Mutating a nanobody against an archaeal iron-sulfur cluster assembly protein

The surface this nanobody covers is made of several β-strands, a glycine-rich stretch, a short helix and neighboring loops. It belongs to the target, an iron-sulfur cluster assembly accessory protein from a Thermoplasmata archaeon. Every structure and outcome here is a computed prediction, with nothing measured in a laboratory.

Target sequence: MVTIEVTPSAREQVLKIMEKQGKPDSALRLYVQGGGCSGLSYGMSFDKLETGDEVAYREDGLTVVVDHASAPLLEGLKVDFLMGLEESGFKIYNPNAKETCSCGKSFSA

Starting nanobody: QWQLVESGGGLVQAGGSLRLSCTASGFTLRGFLLGWYRQTAGNEREWVAFISTVNGTLYADSVKGRFTISRDNAKNTVYLQMNSLKPEDTAVYYCAAHDVKGSLIGVKAKAYWGQGTPVTVSS

Predicted starting complex, target first:
């Protein structure tokens, strides 16, 4: 049901991390955290596929799952890995959202 | 300038309904994951509902089946329809726009908050 895109660089990086942690057969779990004054963040973990999980991506040795409750918030997102330029880490975003770039979004003080 | 402005709060009897609105000016909500939160005195603000950029929704267990979040990007507005209200729903309700355009995993999304609208549910 839910579909998540994963770039080749993100897949490669996830597989490296799982191997380094001794979990090469795990799935990558994506989830949304929210509540309280903390606001919202995306999270990831490595663990086994569980009953109730939705498989969102499966290619070349990587399985990505989401729990059923979080799936509606993760539908259609894309996961990339940013390398080396001033930040590195896993980026998650909606590639089909109206490309709300700086020209299409305005903030004024 | 930008702002989020909530409206639609007020006093209502238990079992009643209210519809909250939150309208943005100075920026477009289209690319944001939108949420409603509520806060009672002496407690942390608690999450109530989220709606994604593609209208996926998620609700806190305490409001499932009673509250419905929706968005109208053309009106730059997010709504919270609150039905079957209980005294426990009494709180100041806040809308939030979470900037999920390119969020790093593990990093809190930048959020823009409204000023809040009080809701009181009498028994």
């Amino acid at each position: 049901m839910v579909t998540i895109e994963v770039t080749p660089s993100a897949r490669e990086q996830v597989l490296k991390i799982m191997e380094k942690q001794g979990k090469p057969d795990s799935a990558l779990r994506l989830y949304v955290q929210g509540g309280g004054c903390s606001g919202l963040s995306y999270g990831m973990s490595f663990d086994k596929l569980e009953t109730g999980d939705e498989v969102a991506y499966r290619e070349d040795g990587l399985t990505v799952v989401v729990d059923h409750a979080s799936a509606p918030l993760l539908e259609g997102l894309k996961v990339d890995f940013l390398m080396g330029l001033e930040e590195s880490g896993f980026k998650i975003y909606n590639p089909n959202a109206k490309e709300t770039c700086s020209c299409g979004k305005s903030f004024s003080a | 300038q930008w702002q989020l402005v909530e409206s639609g709060g007020g006093l209502v009897q238990a079992g009643g309904s209210l519809r909250l609105s939150c309208t943005a000016s100075g920026f477009t909500l289209r690319g944001f994951l939108l949420g409603w939160y509520r806060q009672t005195a002496g407690n942390e603000r608690e999450w109530v509902a989220f709606i994604s950029t593609v209208n996926g929704t998620l609700y806190a267990d305490s409001v499932k089946g009673r509250f419905t979040i929706s968005r109208d990007n053309a009106k730059n507005t997010v709504y919270l329809q609150m039905n079957s209200l209980k005294p426990e729903d009494t709180a100041v309700y806040y809308c939030a726009a979470h900037d999920v355009k390119g969020s790093l995993i593990g990093v809190k999304a930048k959020a823009y908050w409204g000023q809040g609208t009080p809701v009181t549910v009498s028994s």

Residues are numbered sequentially along each chain, not by an antibody scheme. In the starting design, the binder's third hypervariable loop, CDR3, forms backbone hydrogen bonds with target L40, Y42 and I92. CDR2 covers target L73 on the helix, CDR1 touches target L40, and the framework meets the glycine-rich stretch. Each variant is made from the best design so far and compared with it.

The first variant, I105S with G106F, scores below the starting design. Beforehand, I105 in CDR3 lies against target Y42, G43, M44, F90 and I92, while binder G106 pairs its backbone with target Y42. Serine gives up hydrophobic bulk and phenylalanine may crowd that pairing, but the variant has no reliable pose to check either idea against.

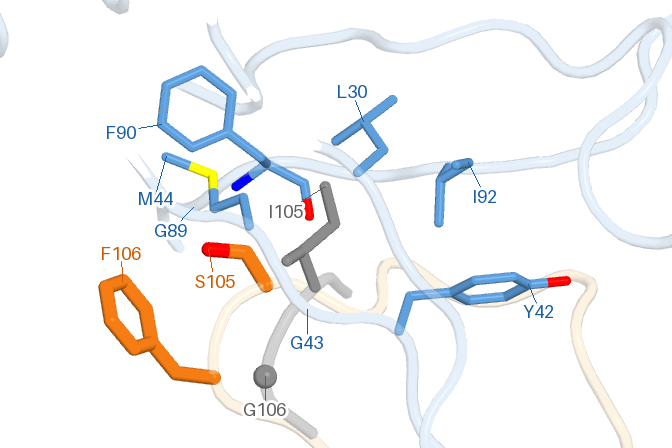
I105S and G106F overlaid on the earlier pose near target Y42, M44, F90 and I92, with old side chains gray, new ones orange and target residues blue. The close-ups each come from a single predicted structure, whose polar contacts are dashed; the text goes by what most predictions agree on, which may be fewer bonds.

G56W with G106P also scores below the start. G56 in CDR2 only grazes target P72 and L73. Proline at binder position 106 has no amide hydrogen and restricts the backbone, which could disturb the pairing with target Y42. The new placement is uncertain, and either mutation may be responsible.

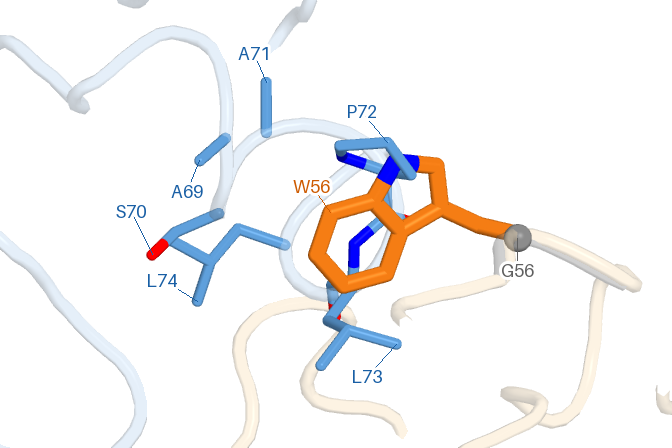
G56W overlaid on the earlier pose, beside target A69, P72 and L73.

Combining G26Y in CDR1 with D99A in CDR3 gives a variant that scores below the start. Neither original residue touches the target consistently and no dependable pose emerges, so contacts do not explain the loss.

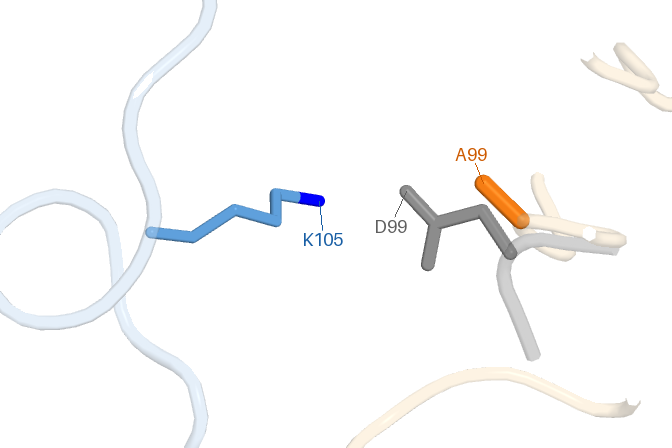
D99A overlaid on the earlier pose, with target K105.

The pair L33I and I105S scores below the start as well. Binder L33 originally rests on target L40, and isoleucine shifts its branch point, while serine again strips the hydrophobic side chain from position 105. The complex cannot be modelled with confidence. Suspicion falls on the repeated I105S, though it is not tested alone.

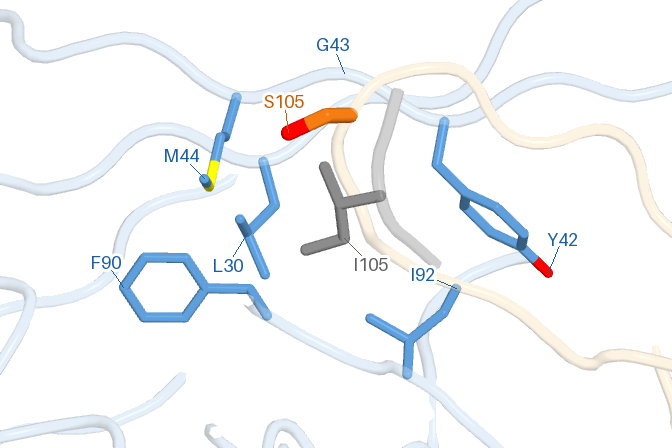
I105S among target Y42, M44, F90 and I92.

With S103T and L104T in CDR3, the variant scores above the start and becomes the best design so far. Binder T103 keeps the contact with target Y42 and the backbone bond to I92. At binder position 104, a leucine lying against target E87, G89 and K91 gives way to a threonine that hydrogen-bonds to K91. Threonine's β-branch favors an extended backbone, and its hydroxyl may suit these charged neighbors. Elsewhere, binder T53 and V54 reach target P95 and binder L33 reaches target L73, while binder L58 leaves target A69. Both mutations are carried forward and share the credit.

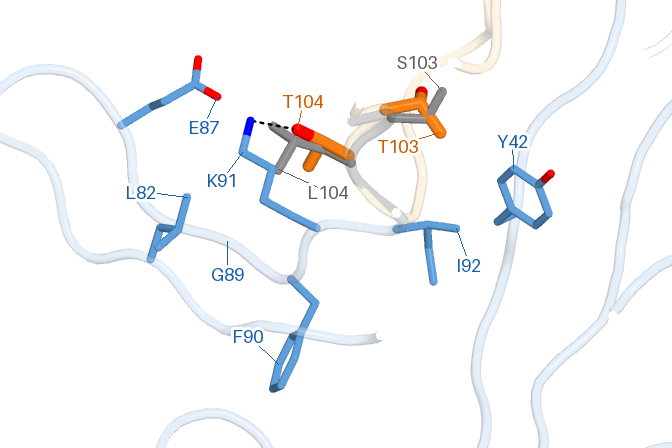
S103T and L104T with target Y42, E87, K91 and I92.

T103V, made alone, scores far above the best design so far and is kept. Valine replaces threonine's hydroxyl with a methyl group, retaining the contact with target Y42 and the backbone bond to I92. A fully nonpolar branch probably sits more comfortably on the aromatic ring, with no hydroxyl to pull out of water. Binder G102 also gains a backbone bond to target I92, and framework Y37 and W47 meet target G39 and G34, respectively.

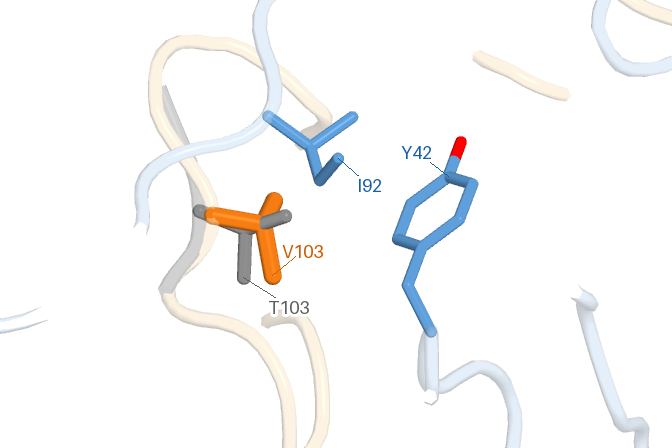
T103V beside target Y42 and I92.

Together, V100G and G102L score far below the best design so far. Binder V100 touches and hydrogen-bonds to target N94, and binder G102 pairs with target I92. Removing one side chain and adding another may reshape this part of CDR3, although the variant yields no trustworthy pose.

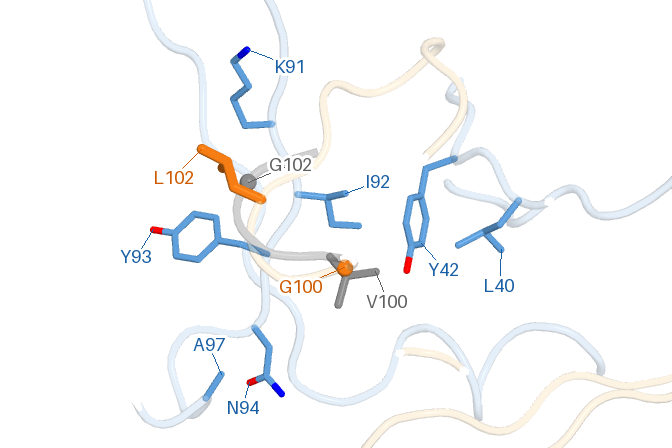
V100G and G102L near target Y42, I92, Y93 and N94.

In CDR1, R30K with G31E scores above the best design so far, and both are carried forward. Binder R30 has no steady partner, and G31 only brushes target N96 and A97. Afterward, binder K30 touches A97, while E31 lies against both target residues and hydrogen-bonds to the A97 backbone. Binder V100 adds a backbone bond to target N94, though binder S52 loses its packing against target L73. A closer hold on the target's loop plausibly explains the gain.

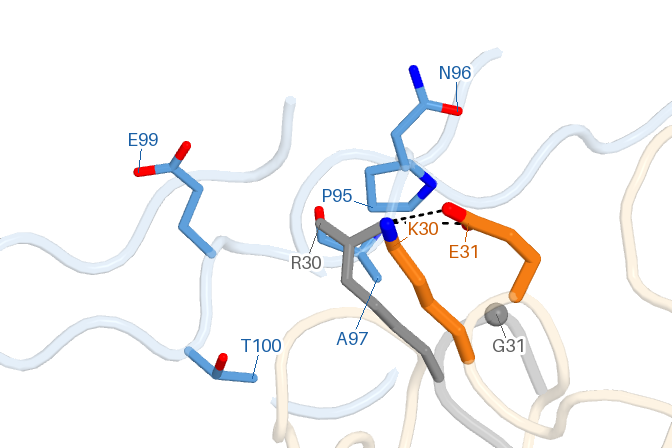
R30K and G31E with target P95, N96 and A97.

A variant carrying E31N and A109V scores below the best design so far. The shorter binder N31 bonds to the backbone of target N96, but both it and binder K30 lose target A97. Binder V109 keeps alanine's hold on target L40 and adds Y42. Despite some new packing elsewhere, backbone bonds from binder V100 and G102 to target N94 and I92 disappear, and the losses seem to outweigh the gains.

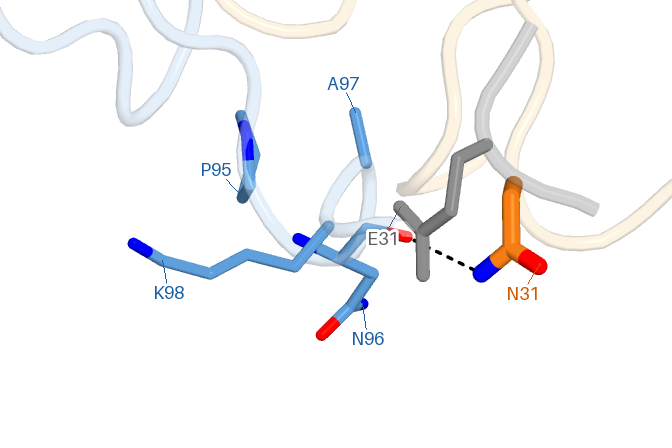
E31N beside target P95, N96, A97 and K98.

L58W with I105Y scores far below the best design so far. Binder L58 normally covers target A69, S70 and L73 on the helix, while binder I105 occupies the hydrophobic patch around target M44 and F90. The aromatic replacements may be too large for either site, but their contacts cannot be predicted reliably.

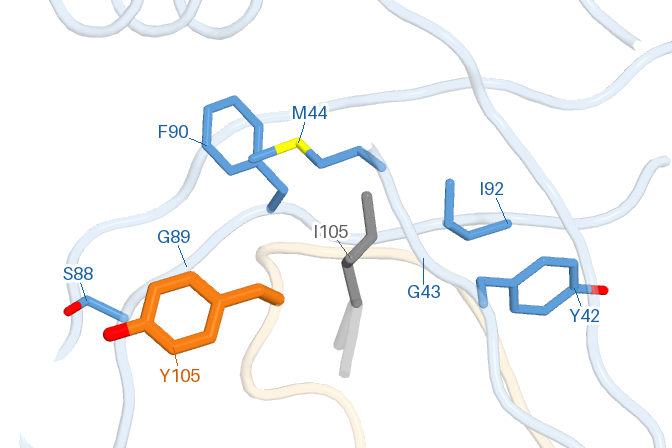
I105Y overlaid on the earlier pose, among target Y42, M44, F90 and I92.

When V54N is paired with A109G, the result scores far below the best design so far. Binder V54 rests on target P95, and binder A109 both touches target L40 and pairs with its backbone. No convincing pose remains. Both mutations reduce nonpolar surface, and glycine may also loosen CDR3.

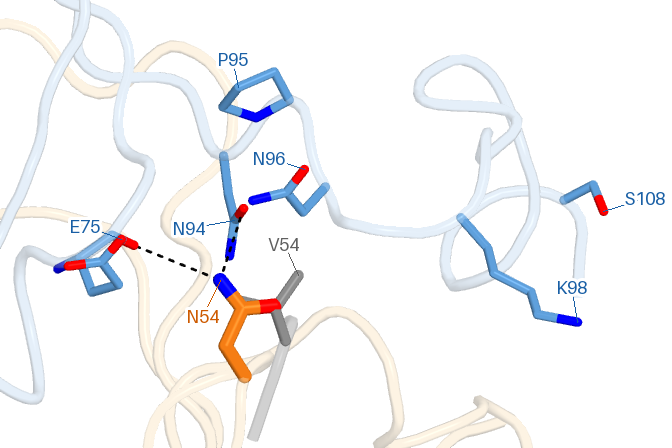
V54N near target E75, N94, P95 and N96.

The single mutation I105L scores below the best design so far. Leucine touches the same target residues as isoleucine and keeps the backbone bond to F90. Farther away, binder K30 and E31 lose contacts with target N96 and A97, while binder K101 gains one with target K98. Because the two side chains are isomers, shape appears to matter as well as hydrophobicity, perhaps because isoleucine's β-branch steadies the extended backbone.

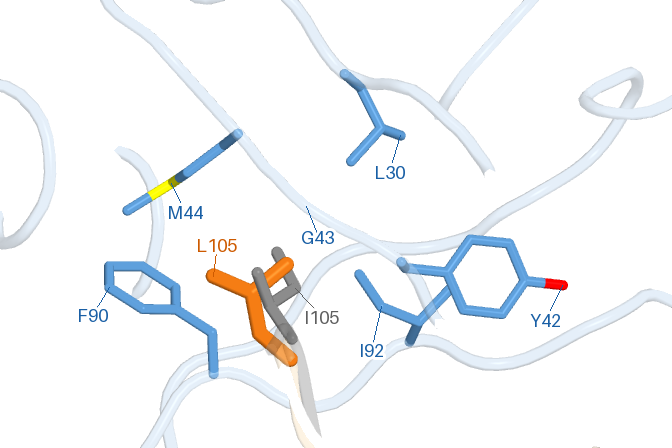
I105L among target Y42, G43, M44, F90 and I92.

G102M with K108P scores about level with the best design so far and is not kept. Binder M102 trades glycine's backbone bond to target I92 for packing against K91 and Y93, while binder P108 touches target S38 as lysine did. Binder W113 reaches target G39, but binder E31 lets go of target N96 and A97. The gains and losses may simply cancel.

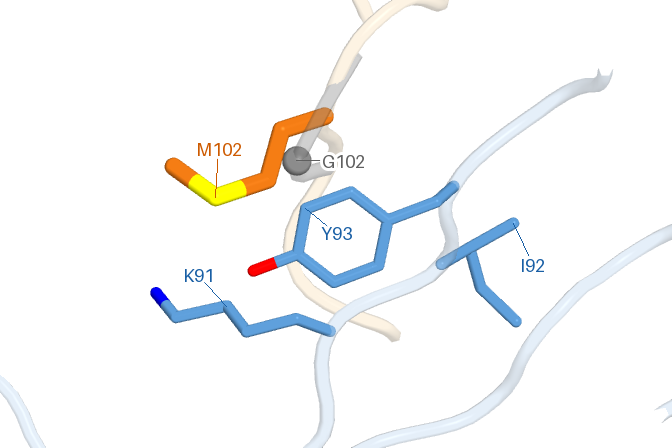
G102M beside target K91, I92 and Y93.

The CDR2 mutations S52Y and G56M together score far below the best design so far. Both original residues are small and only skim target P72 and L73. There may be too little room beside the helix for larger ones, though the variant's placement is too uncertain to show a clash.

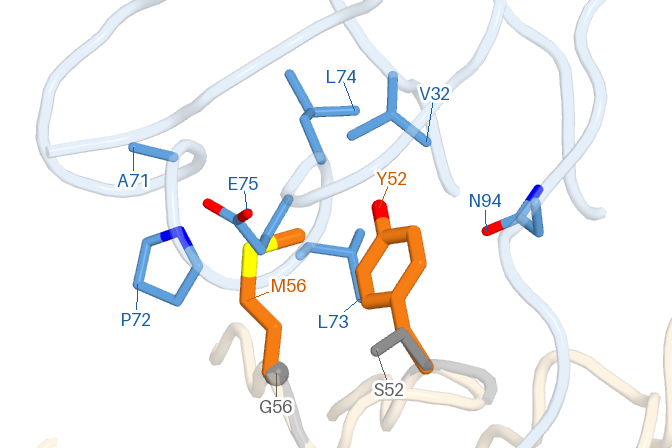
S52Y and G56M overlaid on the earlier pose, near target P72, L73 and E75.

With V54P and G102F, the design scores below the best design so far. Proline loses valine's contact with target P95. Binder F102 lies against target L82, K91 and Y93 but lacks glycine's backbone bond to I92, and CDR1 loses contacts with target N96 and A97. New packing by binder F50, S52 and V100 apparently does not compensate.

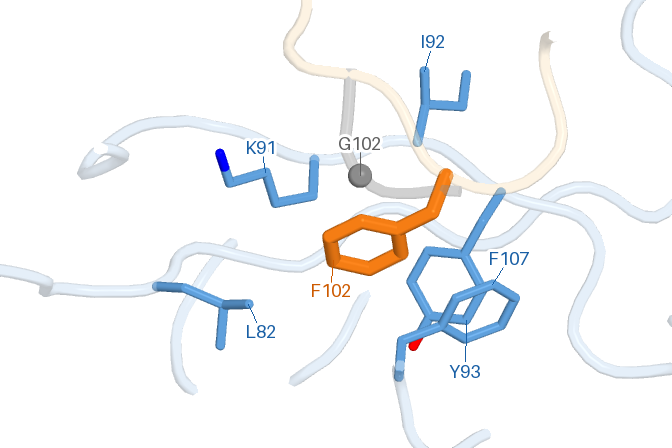
G102F with target L82, K91, I92 and Y93.

K101Y combined with I105Q scores far below the best design so far. Binder K101 hydrogen-bonds to target N96 and the backbones of N94 and P95, an arrangement tyrosine is unlikely to reproduce. Glutamine would put a polar amide in the hydrophobic patch that binder I105 fills. Either could explain the drop, and the model settles on no clear pose.

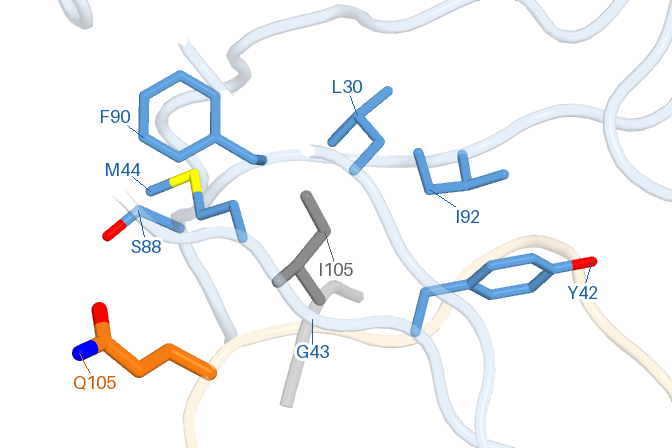
I105Q overlaid on the earlier pose, among target Y42, M44, F90 and I92.

The best design overall carries R30K, G31E, S103V and L104T relative to the start. It scores far above the starting design, and its interface is predicted with confidence.

Final nanobody: QWQLVESGGGLVQAGGSLRLSCTASGFTLKEFLLGWYRQTAGNEREWVAFISTVNGTLYADSVKGRFTISRDNAKNTVYLQMNSLKPEDTAVYYCAAHDVKGVTIGVKAKAYWGQGTPVTVSS

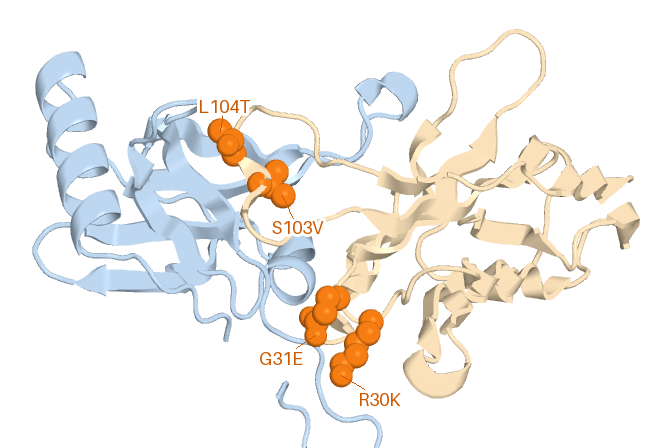
The final complex, with the target pale blue, the binder pale orange and the side chains that differ from the start as orange spheres.

Against this target, the predictions favor a CDR3 that pairs its backbone with target L40, Y42, F90, I92 and N94 and carries β-branched side chains along the strands. The clearest evidence comes from single mutations in the binder: valine outranks threonine at 103, against target Y42, and isoleucine outranks leucine at 105, in the patch around target M44 and F90. Evidence from paired mutations supports binder T104 as a polar partner for target K91, and binder K30 and E31 for reaching the loop at target N96 and A97.

The favored design also keeps binder K101 for its hydrogen bonds and nonpolar binder L33, F50, V54, L58 and A109 over target L40, L73 and P95. The changes to avoid, all judged from pairs, are polar or aromatic residues at binder position 105, bulky residues at 52 and 56, replacement of G106, and glycine at 100 or 109. Extra packing brings no predicted advantage in the variants that give up backbone hydrogen bonds along the way.